The starting design was a nanobody directed against the Gsr4240 protein of Gloeobacter, or possibly one domain of it.

Target sequence: MAGVAIFWAPTALEDLAALRANYPASYPEVKSKALSRLEAVLGNLAVFPDMGRPGSIEGTREFAISGTPFVLVYRREPQRLVVLAVRDGRMDPQAQ

Starting nanobody sequence: EVQLVESGGGLVQAGGSLRLSCVASGIDHGLLLMAWYRQPPGNERDWVATIIFGTISYADSVKGRFTVSRDNAKNTLYLQMNSLEPEDTATYYCWDIDNGIWGQGTLVTVSS

Backbone model:
Amino acid sequence: MAGVAIFWAPTALEDLAALRANYPASYPEVKSKALSRLEAVLGNLAVFPDMGRPGSIEGTREFAISGTPFVLVYRREPQRLVVLAVRDGRMDPQAQ
Amino acid sequence: EVQLVESGGGLVQAGGSLRLSCVASGIDHGLLLMAWYRQPPGNERDWVATIIFGTISYADSVKGRFTVSRDNAKNTLYLQMNSLEPEDTATYYCWDIDNGIWGQGTLVTVSS
Repeated sequence: MAGVAIFWAPTALEDLAALRANYPASYPEVKSKALSRLEAVLGNLAVFPDMGRPGSIEGTREFAISGTPFVLVYRREPQRLVVLAVRDGRMDPQAQ
Repeated sequence: EVQLVESGGGLVQAGGSLRLSCVASGIDHGLLLMAWYRQPPGNERDWVATIIFGTISYADSVKGRFTVSRDNAKNTLYLQMNSLEPEDTATYYCWDIDNGIWGQGTLVTVSS
């Protein structure tokens, strides 16, 4: 079995797009490494969808991506895994 | 720096096929973080399909009829649309998820 299908909720796509804000353009290798780790985690979750820990919201699971500040928030469904969000657990908003 | 140009739209009869292209430049992730959206006339933009690394997902309304593919040598993302229905009439956009950049869109009109 190649693993379960992964679906991205629209809000999770927006979170993924916002990851660029965490990486200055002058350090492209840091972003590239973070994206490679995200790719690896998604591959593992497709095969082992329950490897995340129970999330703070009932019915969700969370998986922290090693070497990055990011946490995937997802839900297991009968025929797919749904990514609901990508949190930056260490990124604080700058003061306004 | 990141630019996306869609093409391949046009007028087609119901049941027909079209292949859309999205030619990209300046993308540093090899077309691995892309999506197709569409905006029907007078409506909001709707998600059609996503490529996230090796994972491709489709909206239920297009599953089995639409196929996403890539040609990395040409920096081109494709959307093959088969068994087109009048409800598929829309302006189709590609989106670089990582950079938040949209193309200008290509119009698809499906007549009954």

All structures and binding outcomes below were computed from models of the complex, not measured. Nanobody residues are numbered sequentially along the chain.

The nanobody sat across a target strand and neighboring helices. Its framework W47 and CDR2 S57 met the strand at target F7, while T50 and I52 in CDR2 and W95 and I97 in CDR3 gathered around target L13. Nanobody L33 and F53 lay against the helix bearing target L35. Nanobody D28 and D98 formed salt bridges with target K31, and N99 hydrogen-bonded to target R20.

Round 1 introduced T55S: a predicted better binder. This CDR2 position only grazed target I6, with or without threonine's methyl group, and the salt bridge from nanobody D28 to target K31 disappeared. The contacts did not explain the gain. The variant became the parent sequence.

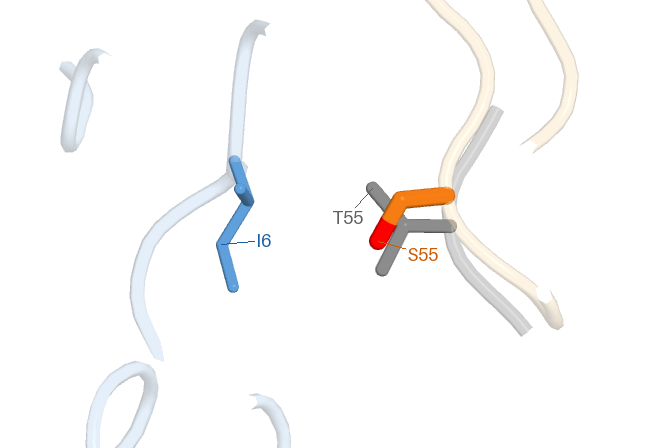
T55S beside target I6, with the old side chain gray, the new one orange and target residues blue. Only one of the repeated predictions is pictured each time, with dashes for its possible hydrogen bonds; the discussion ignores those that don't recur across predictions.

In round 2, W95H taken alone was predicted to bind far less tightly than the parent sequence. The tryptophan had rested on target L13, E14 and A17, whereas histidine made no stable contact, and nanobody W47 lost its contact with target P10. The smaller, more polar ring probably could not cover this helical surface.

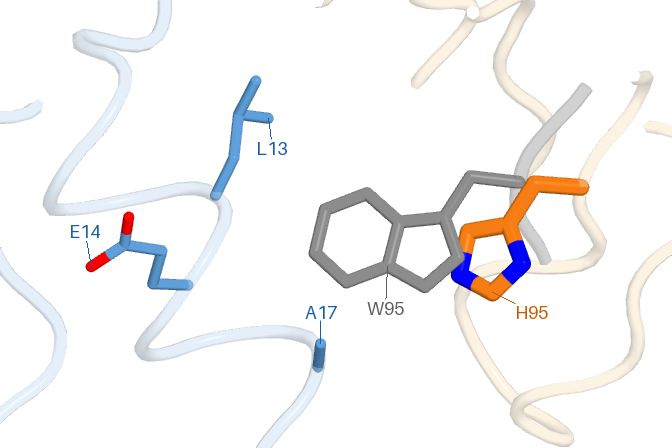
W95H with target L13, E14 and A17.

All told, the round 3 variant, D28S + L32Y + D98E + N99P, bound much more weakly in the model. In CDR3, E98 kept the salt bridge to target K31 but not the one D98 had also made to R20. Proline, which cannot donate a hydrogen bond, removed the link from N99 to target K31. In CDR1, Y32 lost leucine's faint contact with target L35, and position 28 remained unengaged. No single substitution could be blamed.

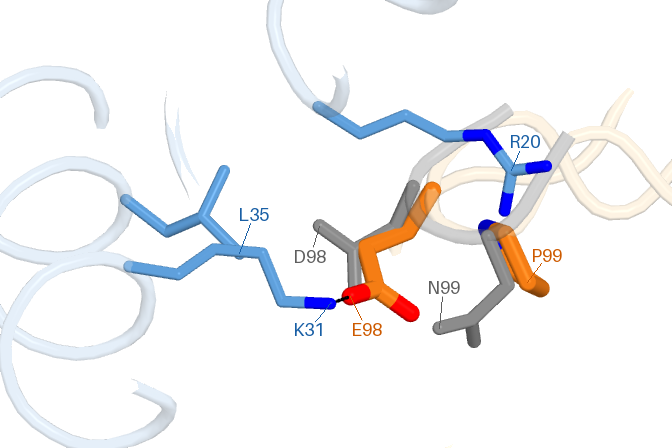
D98E and N99P with target R20, K31 and L35.

When F53E + S55N + S57R + D98N was introduced in round 4, the predicted complex was far weaker and had no reliable pose. F53 had nestled among target L35, L38, E39 and L42, so glutamate would bring a negative charge to leucines and another acid. Removing the charge of D98 and crowding the target strand with R57 may also have contributed.

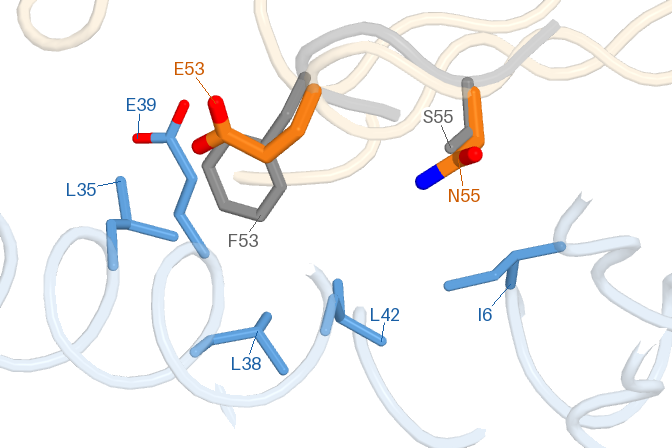
F53E and S55N, overlaid on the earlier pose, with target I6, L35, L38, E39 and L42.

With L33I, tested in round 5, the target was expected to be held about equally tightly. Leucine in CDR1 had contacted target L16 and L35, and isoleucine retained only L16, suggesting that the L35 contact was dispensable here. The parent sequence was kept.

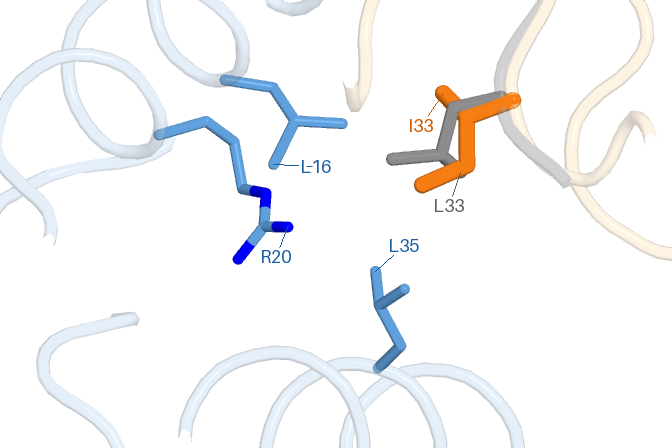
L33I with target L16, R20 and L35.

Round 6 combined L33W + F53N + S55G + I97L: a far worse binder by prediction, with no dependable placement on the target. Asparagine at 53 offered little to the target leucines, and tryptophan at 33 may have been too bulky beside target L16 and L35. These effects could not be separated from added flexibility at 55 or altered branching at 97.

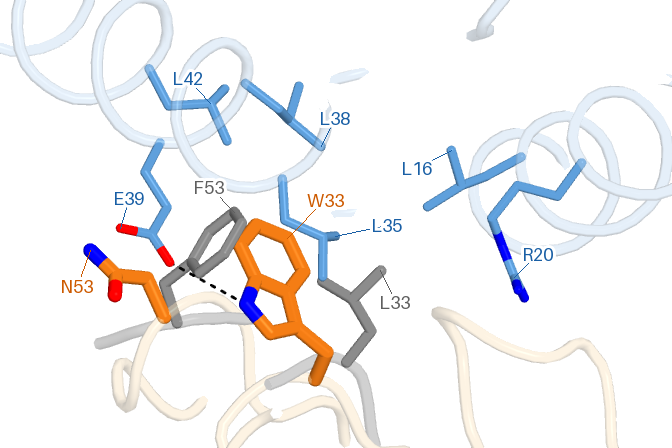
F53N and L33W with target L16, R20, L35, L38, E39 and L42.

On its own, I52S in round 7 was predicted to bind less tightly than the parent sequence. Isoleucine had lain against target W8 and L13, while serine made only a hydrogen bond to W8. Nanobody D98 also traded its salt bridge to target K31 for contact with L35. The new hydrogen bond apparently did not repay the lost nonpolar surface.

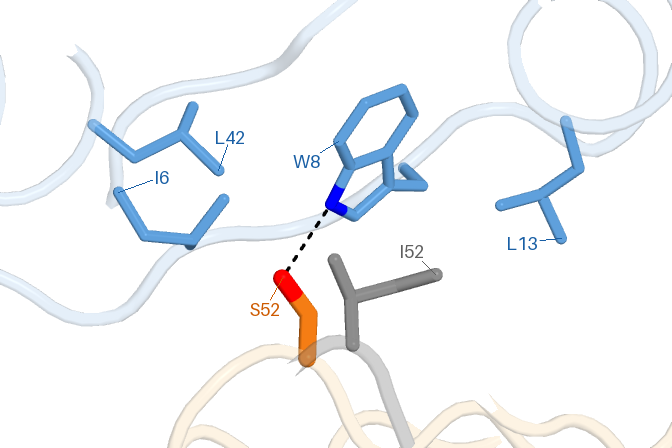
I52S with target I6, W8, L13 and L42.

Overall, D28P + I52L + F53Y + D98E in round 8 was computed to bind far more weakly, and its pose was uncertain. Although the substitutions at 52 and 53 were conservative, they reshaped adjacent side chains that had covered target W8, L13 and the L35 helix. A poorer fit there was plausible, as was a CDR1 backbone constrained by proline.

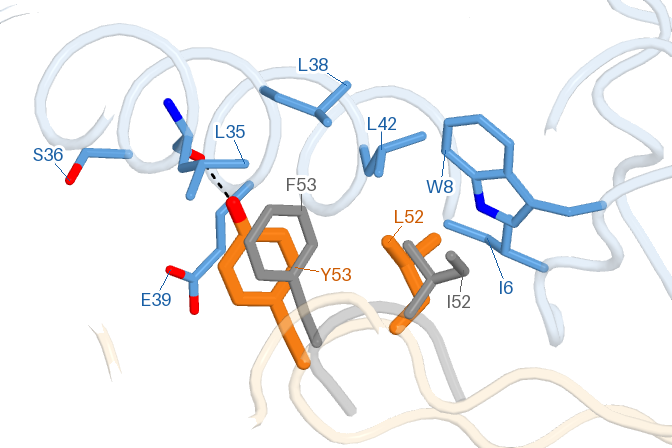
F53Y and I52L with target I6, W8, L35, L38, E39 and L42.

When I97A was introduced in round 9, the modeled complex was weaker. Isoleucine had reached target L13 and A17, but alanine reached only L13. Nanobody Y37 gained a hydrogen bond to target E14, which seemingly did not make up for the reduced hydrophobic cover.

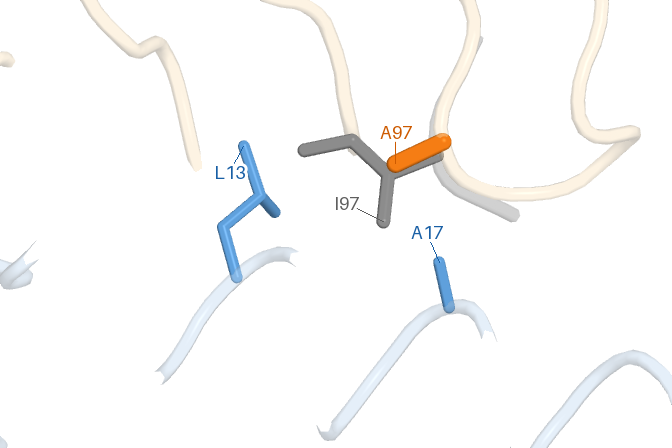
I97A with target L13 and A17.

Had T50W + F53R + S57W + D98Y from round 10 been adopted, the predicted hold on the target would have been far weaker. No credible pose emerged. Tryptophans replaced small residues that had fitted against target L13 and F7, arginine brought charge to the leucine patch, and tyrosine could not form salt bridges with target R20 and K31. Any of these could have mattered.

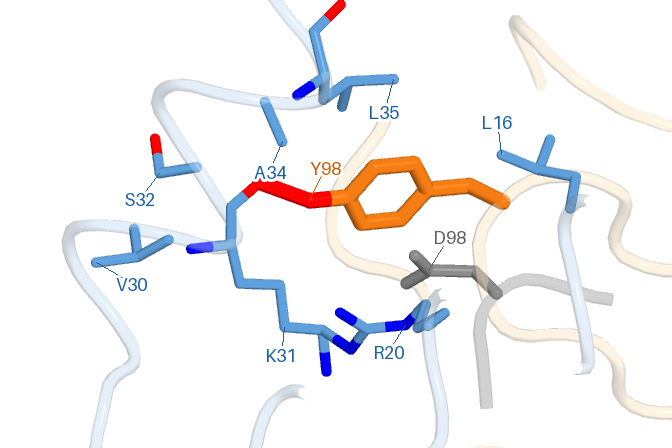
D98Y with target L16, R20, K31 and L35.

Round 11 tested W95F: a much worse predicted binder, lacking a reliable pose. Phenylalanine is aromatic and hydrophobic, yet like histidine it did not stand in for tryptophan against target L13, E14 and A17. The size and shape of the double ring therefore seemed important.

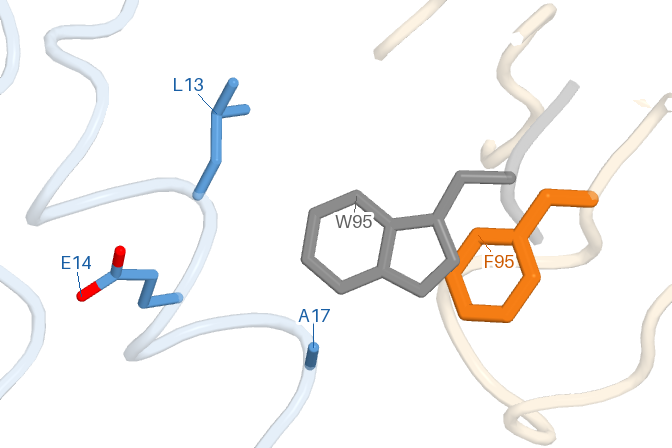
W95F with target L13, E14 and A17.

Taken as a set, D28E + G54S + I56L + D98E in round 12 was predicted to bind more tightly than the parent sequence. The longer E98 kept the salt bridge to target K31, gave up the one to R20 and added contact with L35. E28 and L56 newly brushed target P28 and I6, respectively, while position 54 still had no stable contact. The credit could not be assigned, particularly as D98E had also appeared in the weaker variants of rounds 3 and 8. This variant became the parent sequence.

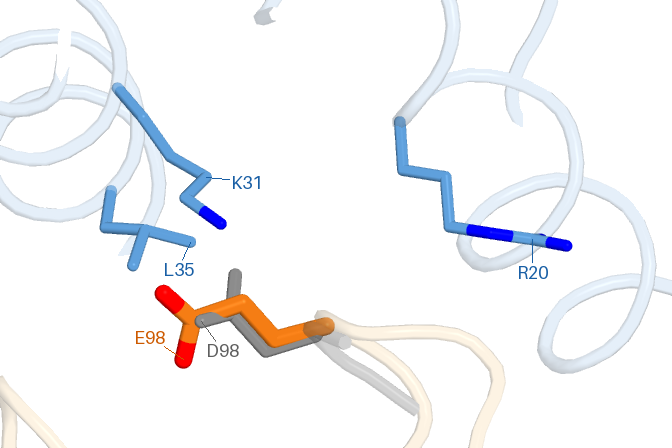
D98E with target R20, K31 and L35.

All told, I52V in round 13 bound about as strongly in the model and was not retained. Valine lost isoleucine's contact with target L13 but stayed against W8. Together with the serine result, this suggested that nonpolar contact with W8 mattered more than reaching L13.

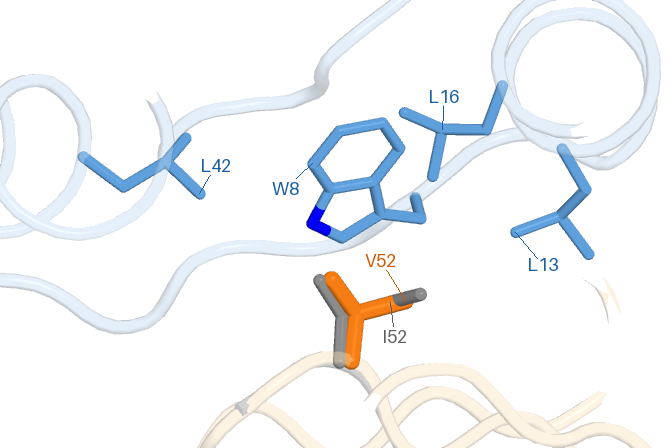
I52V with target W8, L13, L16 and L42.

When S57L was introduced in round 14, the predicted complex was far weaker and could not be placed with confidence. Serine had sat against target F7 and hydrogen-bonded to the backbone of W8. Leucine, bulkier and without a polar group, probably disrupted this close approach to the strand.

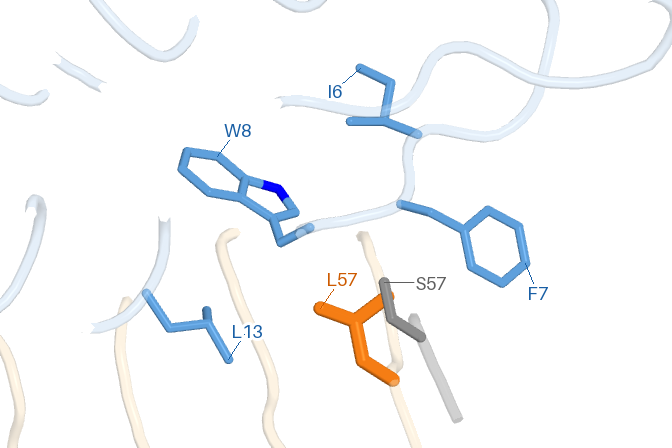
S57L with target I6, F7, W8 and L13.

With A35N + F53Y + S55A + I97V in round 15, the target was expected to be held much more weakly, again without a trustworthy pose. Nanobody N35 would put a polar group near target L13, V97 would offer less surface to L13, L16 and A17, and Y53 would add a hydroxyl near the leucine patch. Their contributions were not isolated.

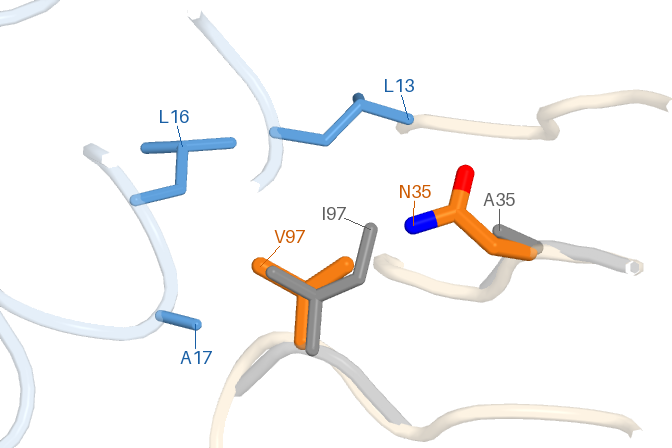
I97V and A35N, overlaid on the earlier pose, with target L13, L16 and A17.

Round 16 introduced I52W + F53T + S55T + S57N: a far worse binder by prediction. W52 left target L13 and spread across I6, W8, L38, E39 and L42, partly taking over from F53, while T53 touched only E39. N57 preserved serine's contacts, and T55 still grazed target I6. Nanobody L32 gained contact with target L35, but E98 lost K31 and made a backbone hydrogen bond to R20. The larger footprint at 52 apparently did not offset the losses.

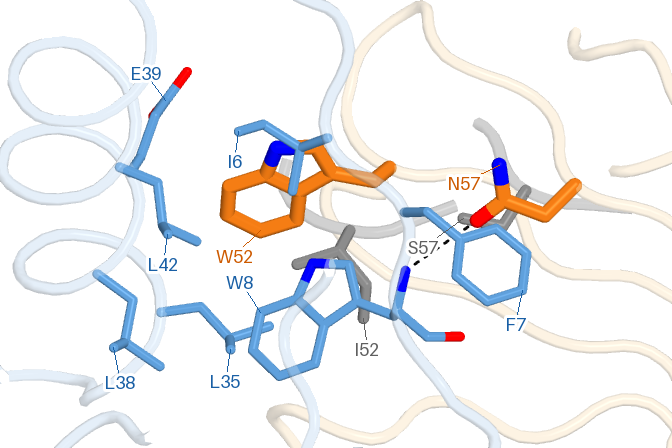
I52W and S57N with target I6, F7, W8, L35, L38, E39 and L42.

The best design was the round 12 variant, carrying D28E + G54S + T55S + I56L + D98E. It was predicted to bind far better than the start, with moderate confidence in its interface.

Final nanobody sequence: EVQLVESGGGLVQAGGSLRLSCVASGIEHGLLLMAWYRQPPGNERDWVATIIFSSLSYADSVKGRFTVSRDNAKNTLYLQMNSLEPEDTATYYCWDIENGIWGQGTLVTVSS

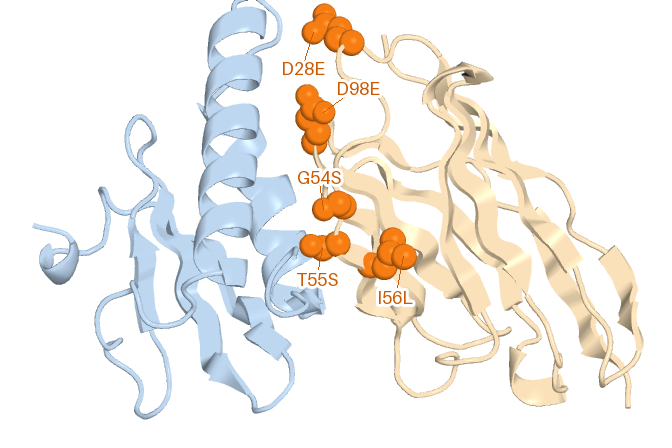
The final complex, with the target pale blue, the nanobody pale orange and side chains differing from the start as orange spheres.

The predictions favored hydrophobic cover of the target's L13 helix, supplied by nanobody W95 and I97 alongside W47 and T50. Position 52 suited isoleucine or valine against target W8, and position 57 suited serine, hydrogen-bonded to the strand backbone. F53 covered target L35, L38, E39 and L42, and every variant replacing it fared far worse, although it was never changed alone. Both gains kept an acid at nanobody position 98 paired with target K31. The models disfavored smaller rings at 95, alanine at 97, serine at 52 and leucine at 57, and the gains came from modest substitutions around an intact hydrophobic center.